# An antibody Fv against the helical face of KhpA

A glutamate projects from a helix of KhpA, an RNA-binding protein from Lactococcus, with leucines on either side of it. In the starting design, an antibody Fv meets this glutamate with the backbone of its CDR-H3 loop. The structures and binding outcomes described here are all computed, and no measured affinity supports them.

Target sequence: MDLDVQELVLTIVKPLTTDPDSVKIDVVAGEEFTEFHLHVAEQDMGRVIGKQGRIIQAIRTLVYSVPVEGKKIRLLVDK

Starting design: VH: QVQLVQSGAEVKKPGASVKVSCKAFGYIILLLYIHWVRQAPGQGLEWVGWIKVDSGETNYAQKFQGRVTMTRDTSISTAYMELSRLRSDDTAVYYCARWYGFLKVLGIWGQGTMVTVSS VL: DIQMTQSPSSVSASVGDRVTIACRASESISNYLNWYQQRPGKAPQLLIYAADKLLSGVPSRFSGSGSGTDFTLTINSLQPEDFATYYCQQGYSDSLTFGGGTKLEIK

Folding the sequences together gives this model.
Amino acid sequence: MDLDVQELVLTIVKPLTTDPDSVKIDVVAGEEFTEFHLHVAEQDMGRVIGKQGRIIQAIRTLVYSVPVEGKKIRLLVDK
Amino acid sequence: QVQLVQSGAEVKKPGASVKVSCKAFGYIILLLYIHWVRQAPGQGLEWVGWIKVDSGETNYAQKFQGRVTMTRDTSISTAYMELSRLRSDDTAVYYCARWYGFLKVLGIWGQGTMVTVSS
Amino acid sequence: DIQMTQSPSSVSASVGDRVTIACRASESISNYLNWYQQRPGKAPQLLIYAADKLLSGVPSRFSGSGSGTDFTLTINSLQPEDFATYYCQQGYSDSLTFGGGTKLEIK
């Protein structure tokens, strides 16, 4: 399931970026959440977040629809 | 959870054909490629080829060109591998596996199908 | 095709030992190198992807390293359940290739 979430996020995010090869995900297991830490190039941060967070929130809506076993998931954009 | 379930074991004579199925169960997110990998008894893993589920496009290892055909039926979430003109050295366990295109990994494997070719 | 050379072909080791397995590609594959564990009678299972990333649920005693052509899998404190065969696999090319495997046996 972690692979499915990562693949979905990469499928959505890479086409939105000017440097898709810099798009990376680090997976961190917590007690309540499995955290997916999305990294993008500095120049792409605004594009991925979008005005008033509209883009990242749309991405979260799709990603949180993925059926996962066990812990809930969180998608975080780092740096 | 996604699971790949393969058809049962087969015993064939040399010169026959075999068709192995691989059915996907569960939520199938971005299932674009199914790969086939075989393993002769006591031997390593050998890549046979892949099929793109959406288009039906295939890519076969050179060794199997002309003898293998991979197909799919999207209405039942099933991929197939057919190997013709069987020989005794085709005796192996045949696995299907899901390829993750961005991560570039075979992340989910079927349980394997034993194909025995003997006279 | 990109050839994957895996060494050694077998290792005899004891519980608690540190084991290192090498994998070499015939040309650069960047970090598109995966490691699989196969227990007897079972399908292979992914352990490590992108050379050094552990799949969720894989014990931390497993680690991977390398890039380009030279890669290693390390098991730091061997447990009874680790006795299996390990395969590297390049995912760089459209045509996948596997290393020949390393059978890890109890001494």

Binder residues are called heavy or light, and numbering runs sequentially along each chain instead of following an antibody scheme. Each variant is compared with its parent, the best design up to that point.

The glutamate is target E7, which forms hydrogen bonds with the backbone of heavy G101, F102 and L103. Nearby, target D4 pairs with heavy R98 and Y100, while target L3 lies against both chains. Light K53 reaches beyond the helix to target D26 on a strand.

## The CDR-L2 edge

On the predictions, L to Y at light position 55 is a large loss for binding. Light L55 rests against target L3 in the parent, whereas the tyrosine variant cannot be placed reliably on the target. The ring may be too bulky for a space that suits leucine, though there are no dependable new contacts to confirm this. The parent keeps its leucine.

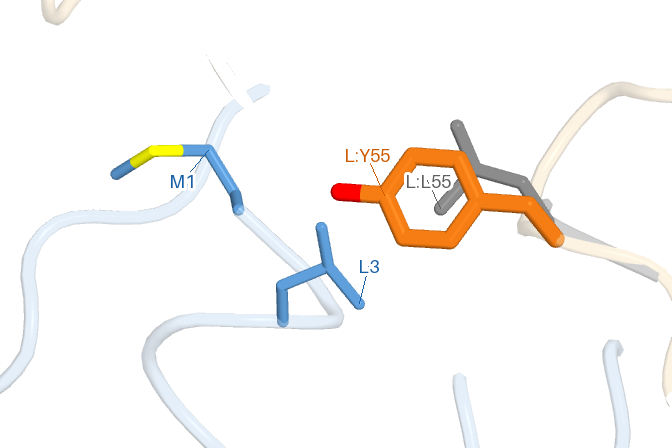
L to Y at light position 55 is laid onto the parent's pose near target M1 and L3, with the old side chain gray, the new one orange and target residues blue. In every panel, a dashed line is a polar contact in that particular model; some don't hold up in repeat predictions, and the text doesn't count them.

The variant with K to F at light position 53 loses much of its predicted affinity. Light K53 forms a salt bridge with target D26, and with phenylalanine no trustworthy binding arrangement emerges. Putting a large nonpolar ring where a carboxylate had a charged partner is a plausible cause. Lysine stays.

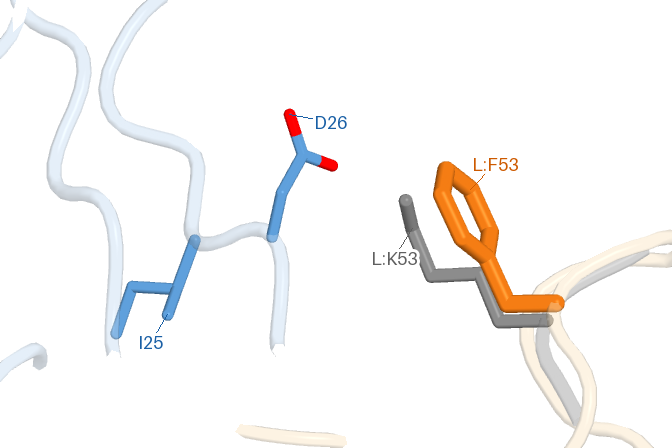
K to F at light position 53 is overlaid on the parent's pose beside target I25 and D26.

## CDR-H3 along the helix

Computed affinity after G to E at heavy position 101 is improved. Both residues bond to target E7 through the backbone, so the contacts do not explain the gain. Glycine is unusually flexible, and a residue with a side chain may help hold the loop in its binding shape. Heavy E101 becomes part of the parent.

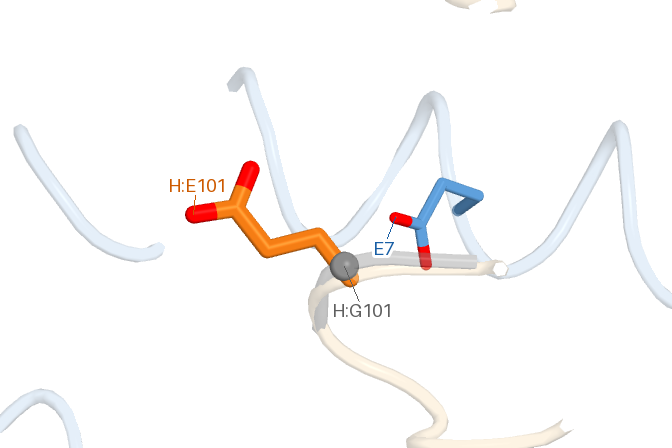
G to E at heavy position 101 is shown with target E7.

G to I at heavy position 107 seems, in the model, to hurt binding. The glycine only grazes target L3, while isoleucine packs against it, and heavy L103 adds contact with target E7. However, the salt bridge between heavy R98 and target D4 disappears. The added packing probably fails to repay that loss, which shows why a replacement must be judged by its effects on neighbours too. Glycine is retained.

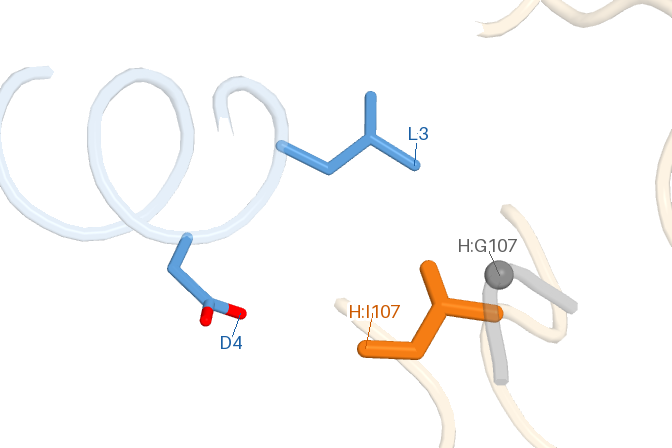
G to I at heavy position 107 is shown with target L3 and D4.

Were the binder to take on Y to K at heavy position 100, the expected result would be a severe loss of binding. Heavy Y100 lies across target L3, D4 and E7 and forms a hydrogen bond to that aspartate. The lysine variant has no reliably modelled position on the target. A thin, flexible chain presumably makes a poor substitute for the broad ring, and the parent is unchanged.

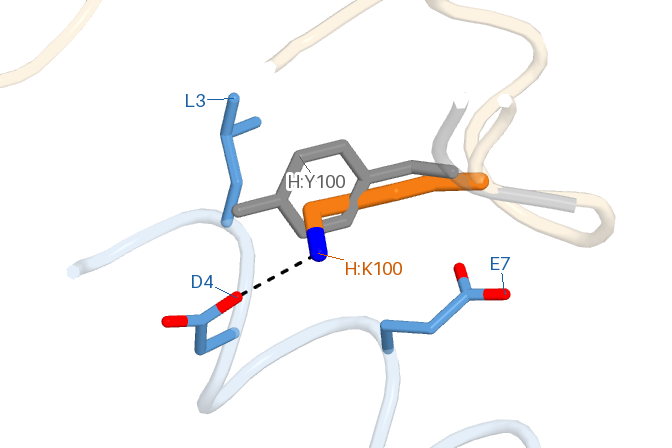
Y to K at heavy position 100 is shown with target L3, D4 and E7.

As modelled, V to L at heavy position 105 is a gain for binding. Valine makes no consistent contact with the target, but leucine, longer by one carbon, reaches target L3. Heavy L103 also settles against target E7. The extra reach appears to bury more nonpolar surface without sacrificing an existing interaction. Heavy L105 is carried forward alongside heavy E101.

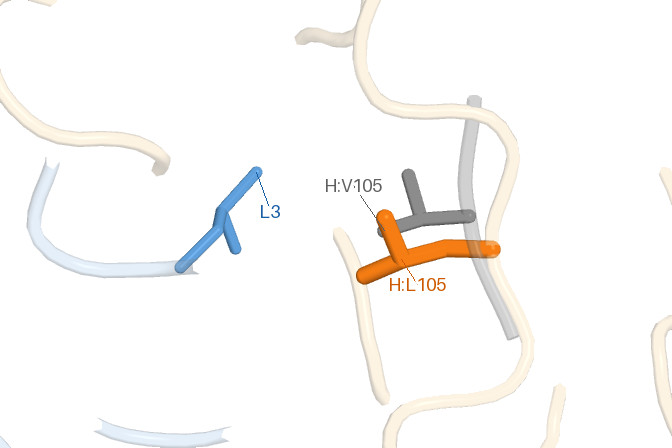
V to L at heavy position 105 is shown with target L3.

## The target's acidic side chains

The variant with K to I at light position 53 loses predicted affinity. The salt bridge to target D26 gives way to glancing contact with target I25 and D26, and heavy L30 no longer rests on target T11. Since isoleucine and phenylalanine both fare poorly, the positive charge is probably what this position contributes. Lysine again stays.

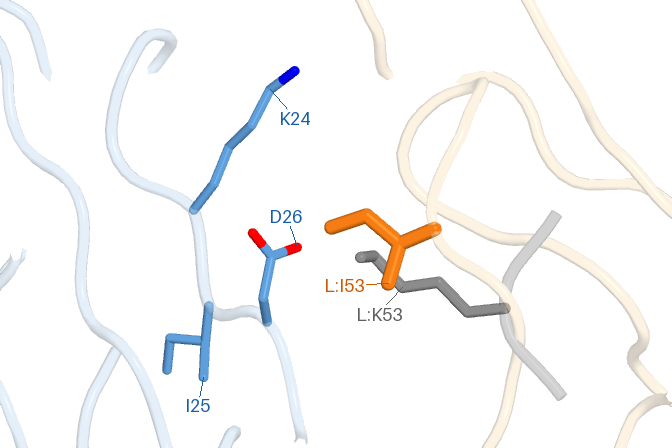
K to I at light position 53 is shown with target K24, I25 and D26.

Predicted affinity after Y to F at heavy position 100 is reduced. Phenylalanine preserves the packing against target L3, D4 and E7, but lacks the hydroxyl that bonds to target D4. The two side chains differ only in that group, so the comparison suggests that the hydrogen bond has value of its own. The parent keeps tyrosine.

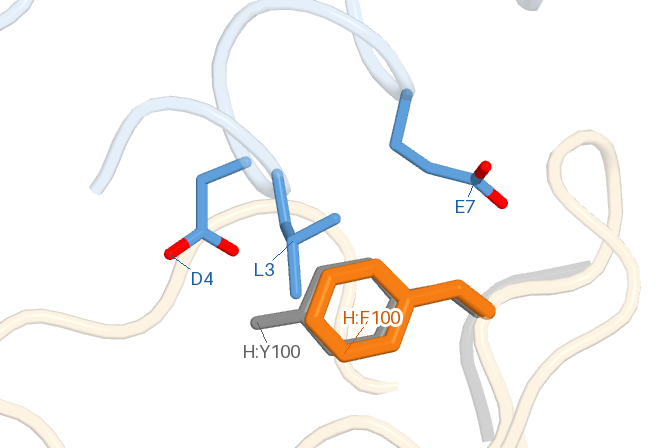
Y to F at heavy position 100 is shown with target L3, D4 and E7.

Y to K at heavy position 100, now made in the parent carrying heavy L105, seems to hurt modelled binding badly. This time lysine has a defined place, touching target L3 and E7 and forming a salt bridge with target D4. It gives up the ring's packing against that aspartate, along with the hydroxyl bond. Complementary charge apparently cannot replace the shape and chemistry of tyrosine, and the replacement is dropped.

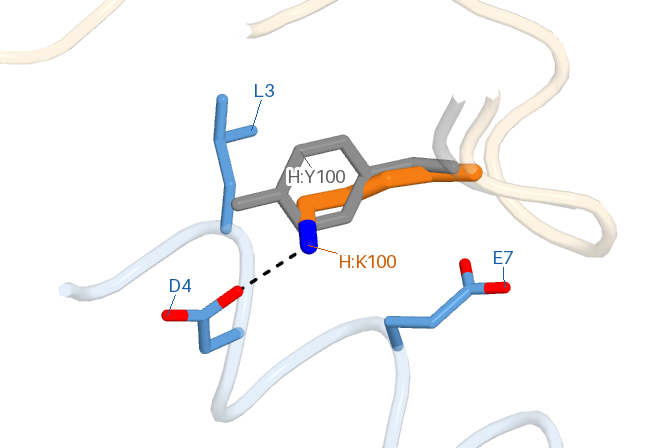
Y to K at heavy position 100 is drawn beside target L3, D4 and E7.

The variant with E to K at heavy position 101 looks like neither a better nor a worse binder than the parent in the prediction. The backbone bond to target E7 persists, although heavy L103 loses its packing against that residue. Tolerance of a charge reversal supports the inference that this position acts through its backbone. Heavy E101 remains.

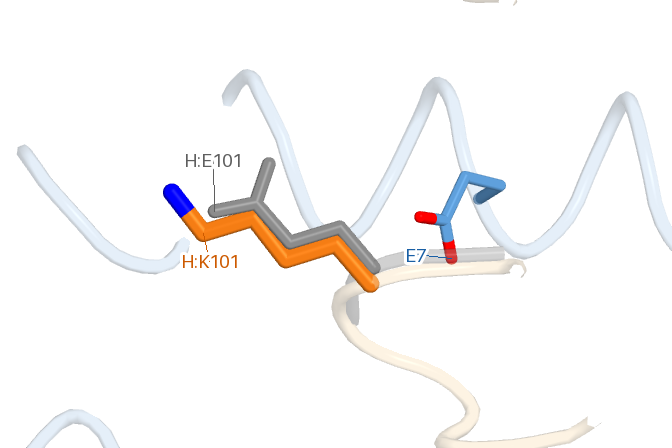
E to K at heavy position 101 is shown with target E7.

## The leucines and glutamine of the helix

Were the binder to adopt L to E at light position 55, the computed result would be weaker binding. Glutamate still touches target L3, but heavy L103 stops packing against target E7. A carboxylate is costly to remove from water and gains little beside a leucine. Together with the tyrosine result, this suggests a preference for a nonpolar side chain of moderate size. Light L55 is kept.

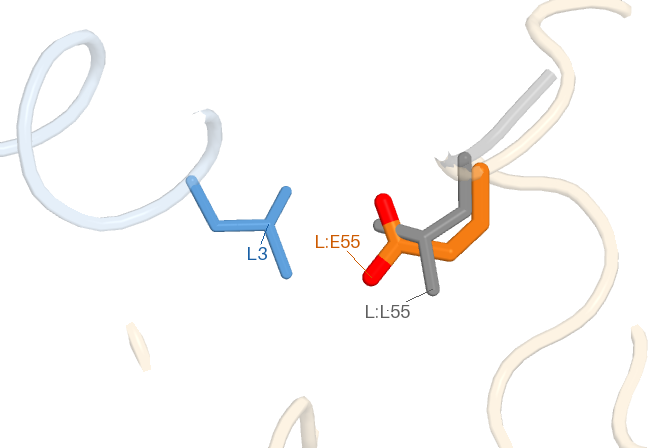
L to E at light position 55 is shown with target L3.

By the prediction, F to A at heavy position 102 is a gain for binding. Phenylalanine spreads over target E7, L10, T11 and K14, whereas alanine keeps just the contact with target L10 and the backbone bond to target E7. The contacts alone do not account for the improvement. The ring may crowd the helix or strain the loop, since touching a surface does not guarantee a favorable fit. Heavy A102 joins the parent.

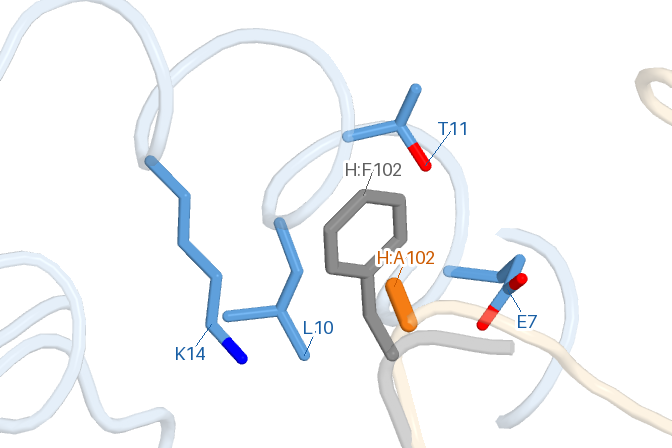
F to A at heavy position 102 is shown with target E7, L10, T11 and K14.

The variant with Y to F at light position 49 loses computed affinity. In the current parent, this framework tyrosine lies against target Q6 and forms a hydrogen bond with it. Phenylalanine contacts target L3 instead, and a new hydrogen bond appears between light Y32 and target D21. These gains seem not to compensate for releasing the glutamine, so tyrosine stays.

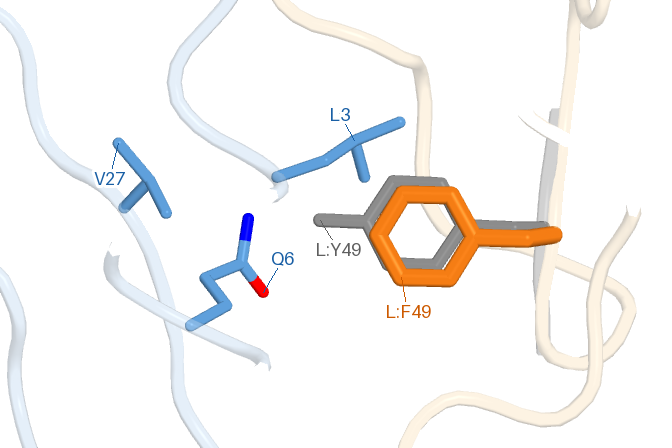
Y to F at light position 49 is shown with target L3, Q6 and V27.

Expected affinity after L to V at heavy position 103 is sharply reduced. Leucine fits among target L3, Q6, E7 and L10. Valine retains the backbone bond to target E7 but none of that packing, although heavy A102 now leans on the glutamate. Shorter and branched closer to the backbone, valine probably cannot reach into this patch. Leucine is retained.

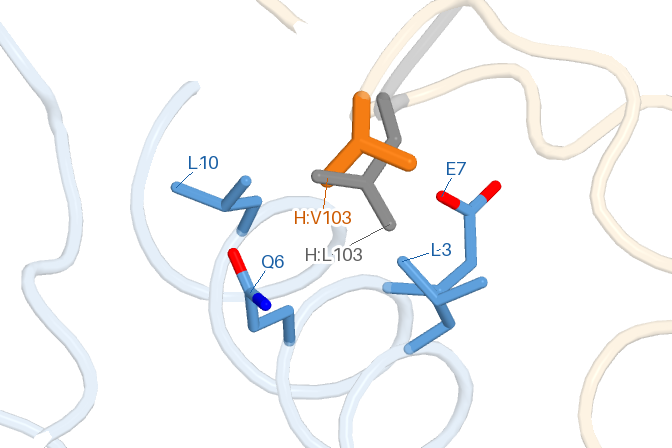
L to V at heavy position 103 is shown with target L3, Q6, E7 and L10.

L to H at heavy position 103 seems to damage predicted binding severely. Histidine forms a hydrogen bond to target Q6, but loses both the leucine's packing and its backbone bond to target E7. Heavy A102 again picks up contact with that glutamate. A flat, polar ring appears ill suited to the space between target L3 and L10, and the parent stands.

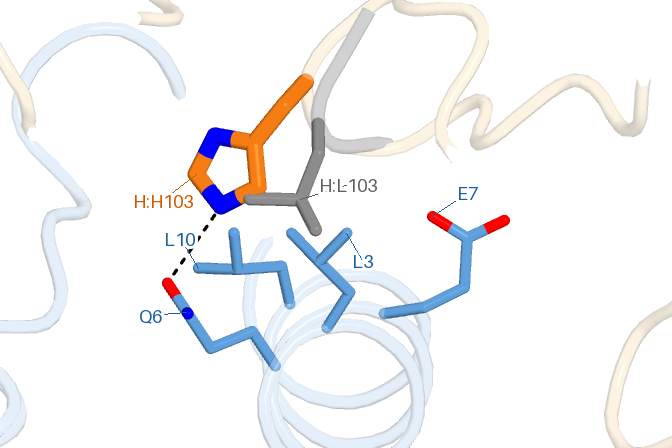
L to H at heavy position 103 is shown with target L3, Q6, E7 and L10.

## The interface as a whole

The best design overall carries G to E at heavy position 101, F to A at heavy position 102 and V to L at heavy position 105. It is predicted to bind far better than the starting design, and its interface is modelled with confidence.

Final design: VH: QVQLVQSGAEVKKPGASVKVSCKAFGYIILLLYIHWVRQAPGQGLEWVGWIKVDSGETNYAQKFQGRVTMTRDTSISTAYMELSRLRSDDTAVYYCARWYEALKLLGIWGQGTMVTVSS VL: DIQMTQSPSSVSASVGDRVTIACRASESISNYLNWYQQRPGKAPQLLIYAADKLLSGVPSRFSGSGSGTDFTLTINSLQPEDFATYYCQQGYSDSLTFGGGTKLEIK

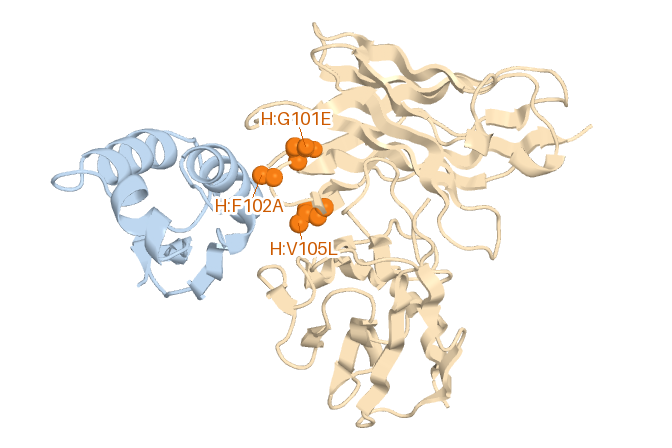
The final complex shows the target in pale blue and the binder in pale orange, with side chains that differ from the start as orange spheres.

The predictions favor a CDR-H3 that presents the backbone of heavy positions 101 to 103 to target E7. Heavy position 101 does better with glutamate than glycine and accepts lysine about as well, while heavy position 102 prefers alanine to a large ring. Leucine is favored at heavy positions 103 and 105 and light position 55, where it gives target L3 nonpolar surroundings.

Around this core, the predictions favor specific polar partners: heavy Y100 and R98 for target D4, light Y49 for target Q6, and light K53 for target D26. They argue against removing either tyrosine's hydroxyl, exchanging heavy Y100 for lysine, or making light position 53 nonpolar. They also disfavor a shorter or polar side chain at heavy position 103, an aromatic or acidic one at light position 55, and added bulk at heavy position 107 that costs the salt bridge to target D4.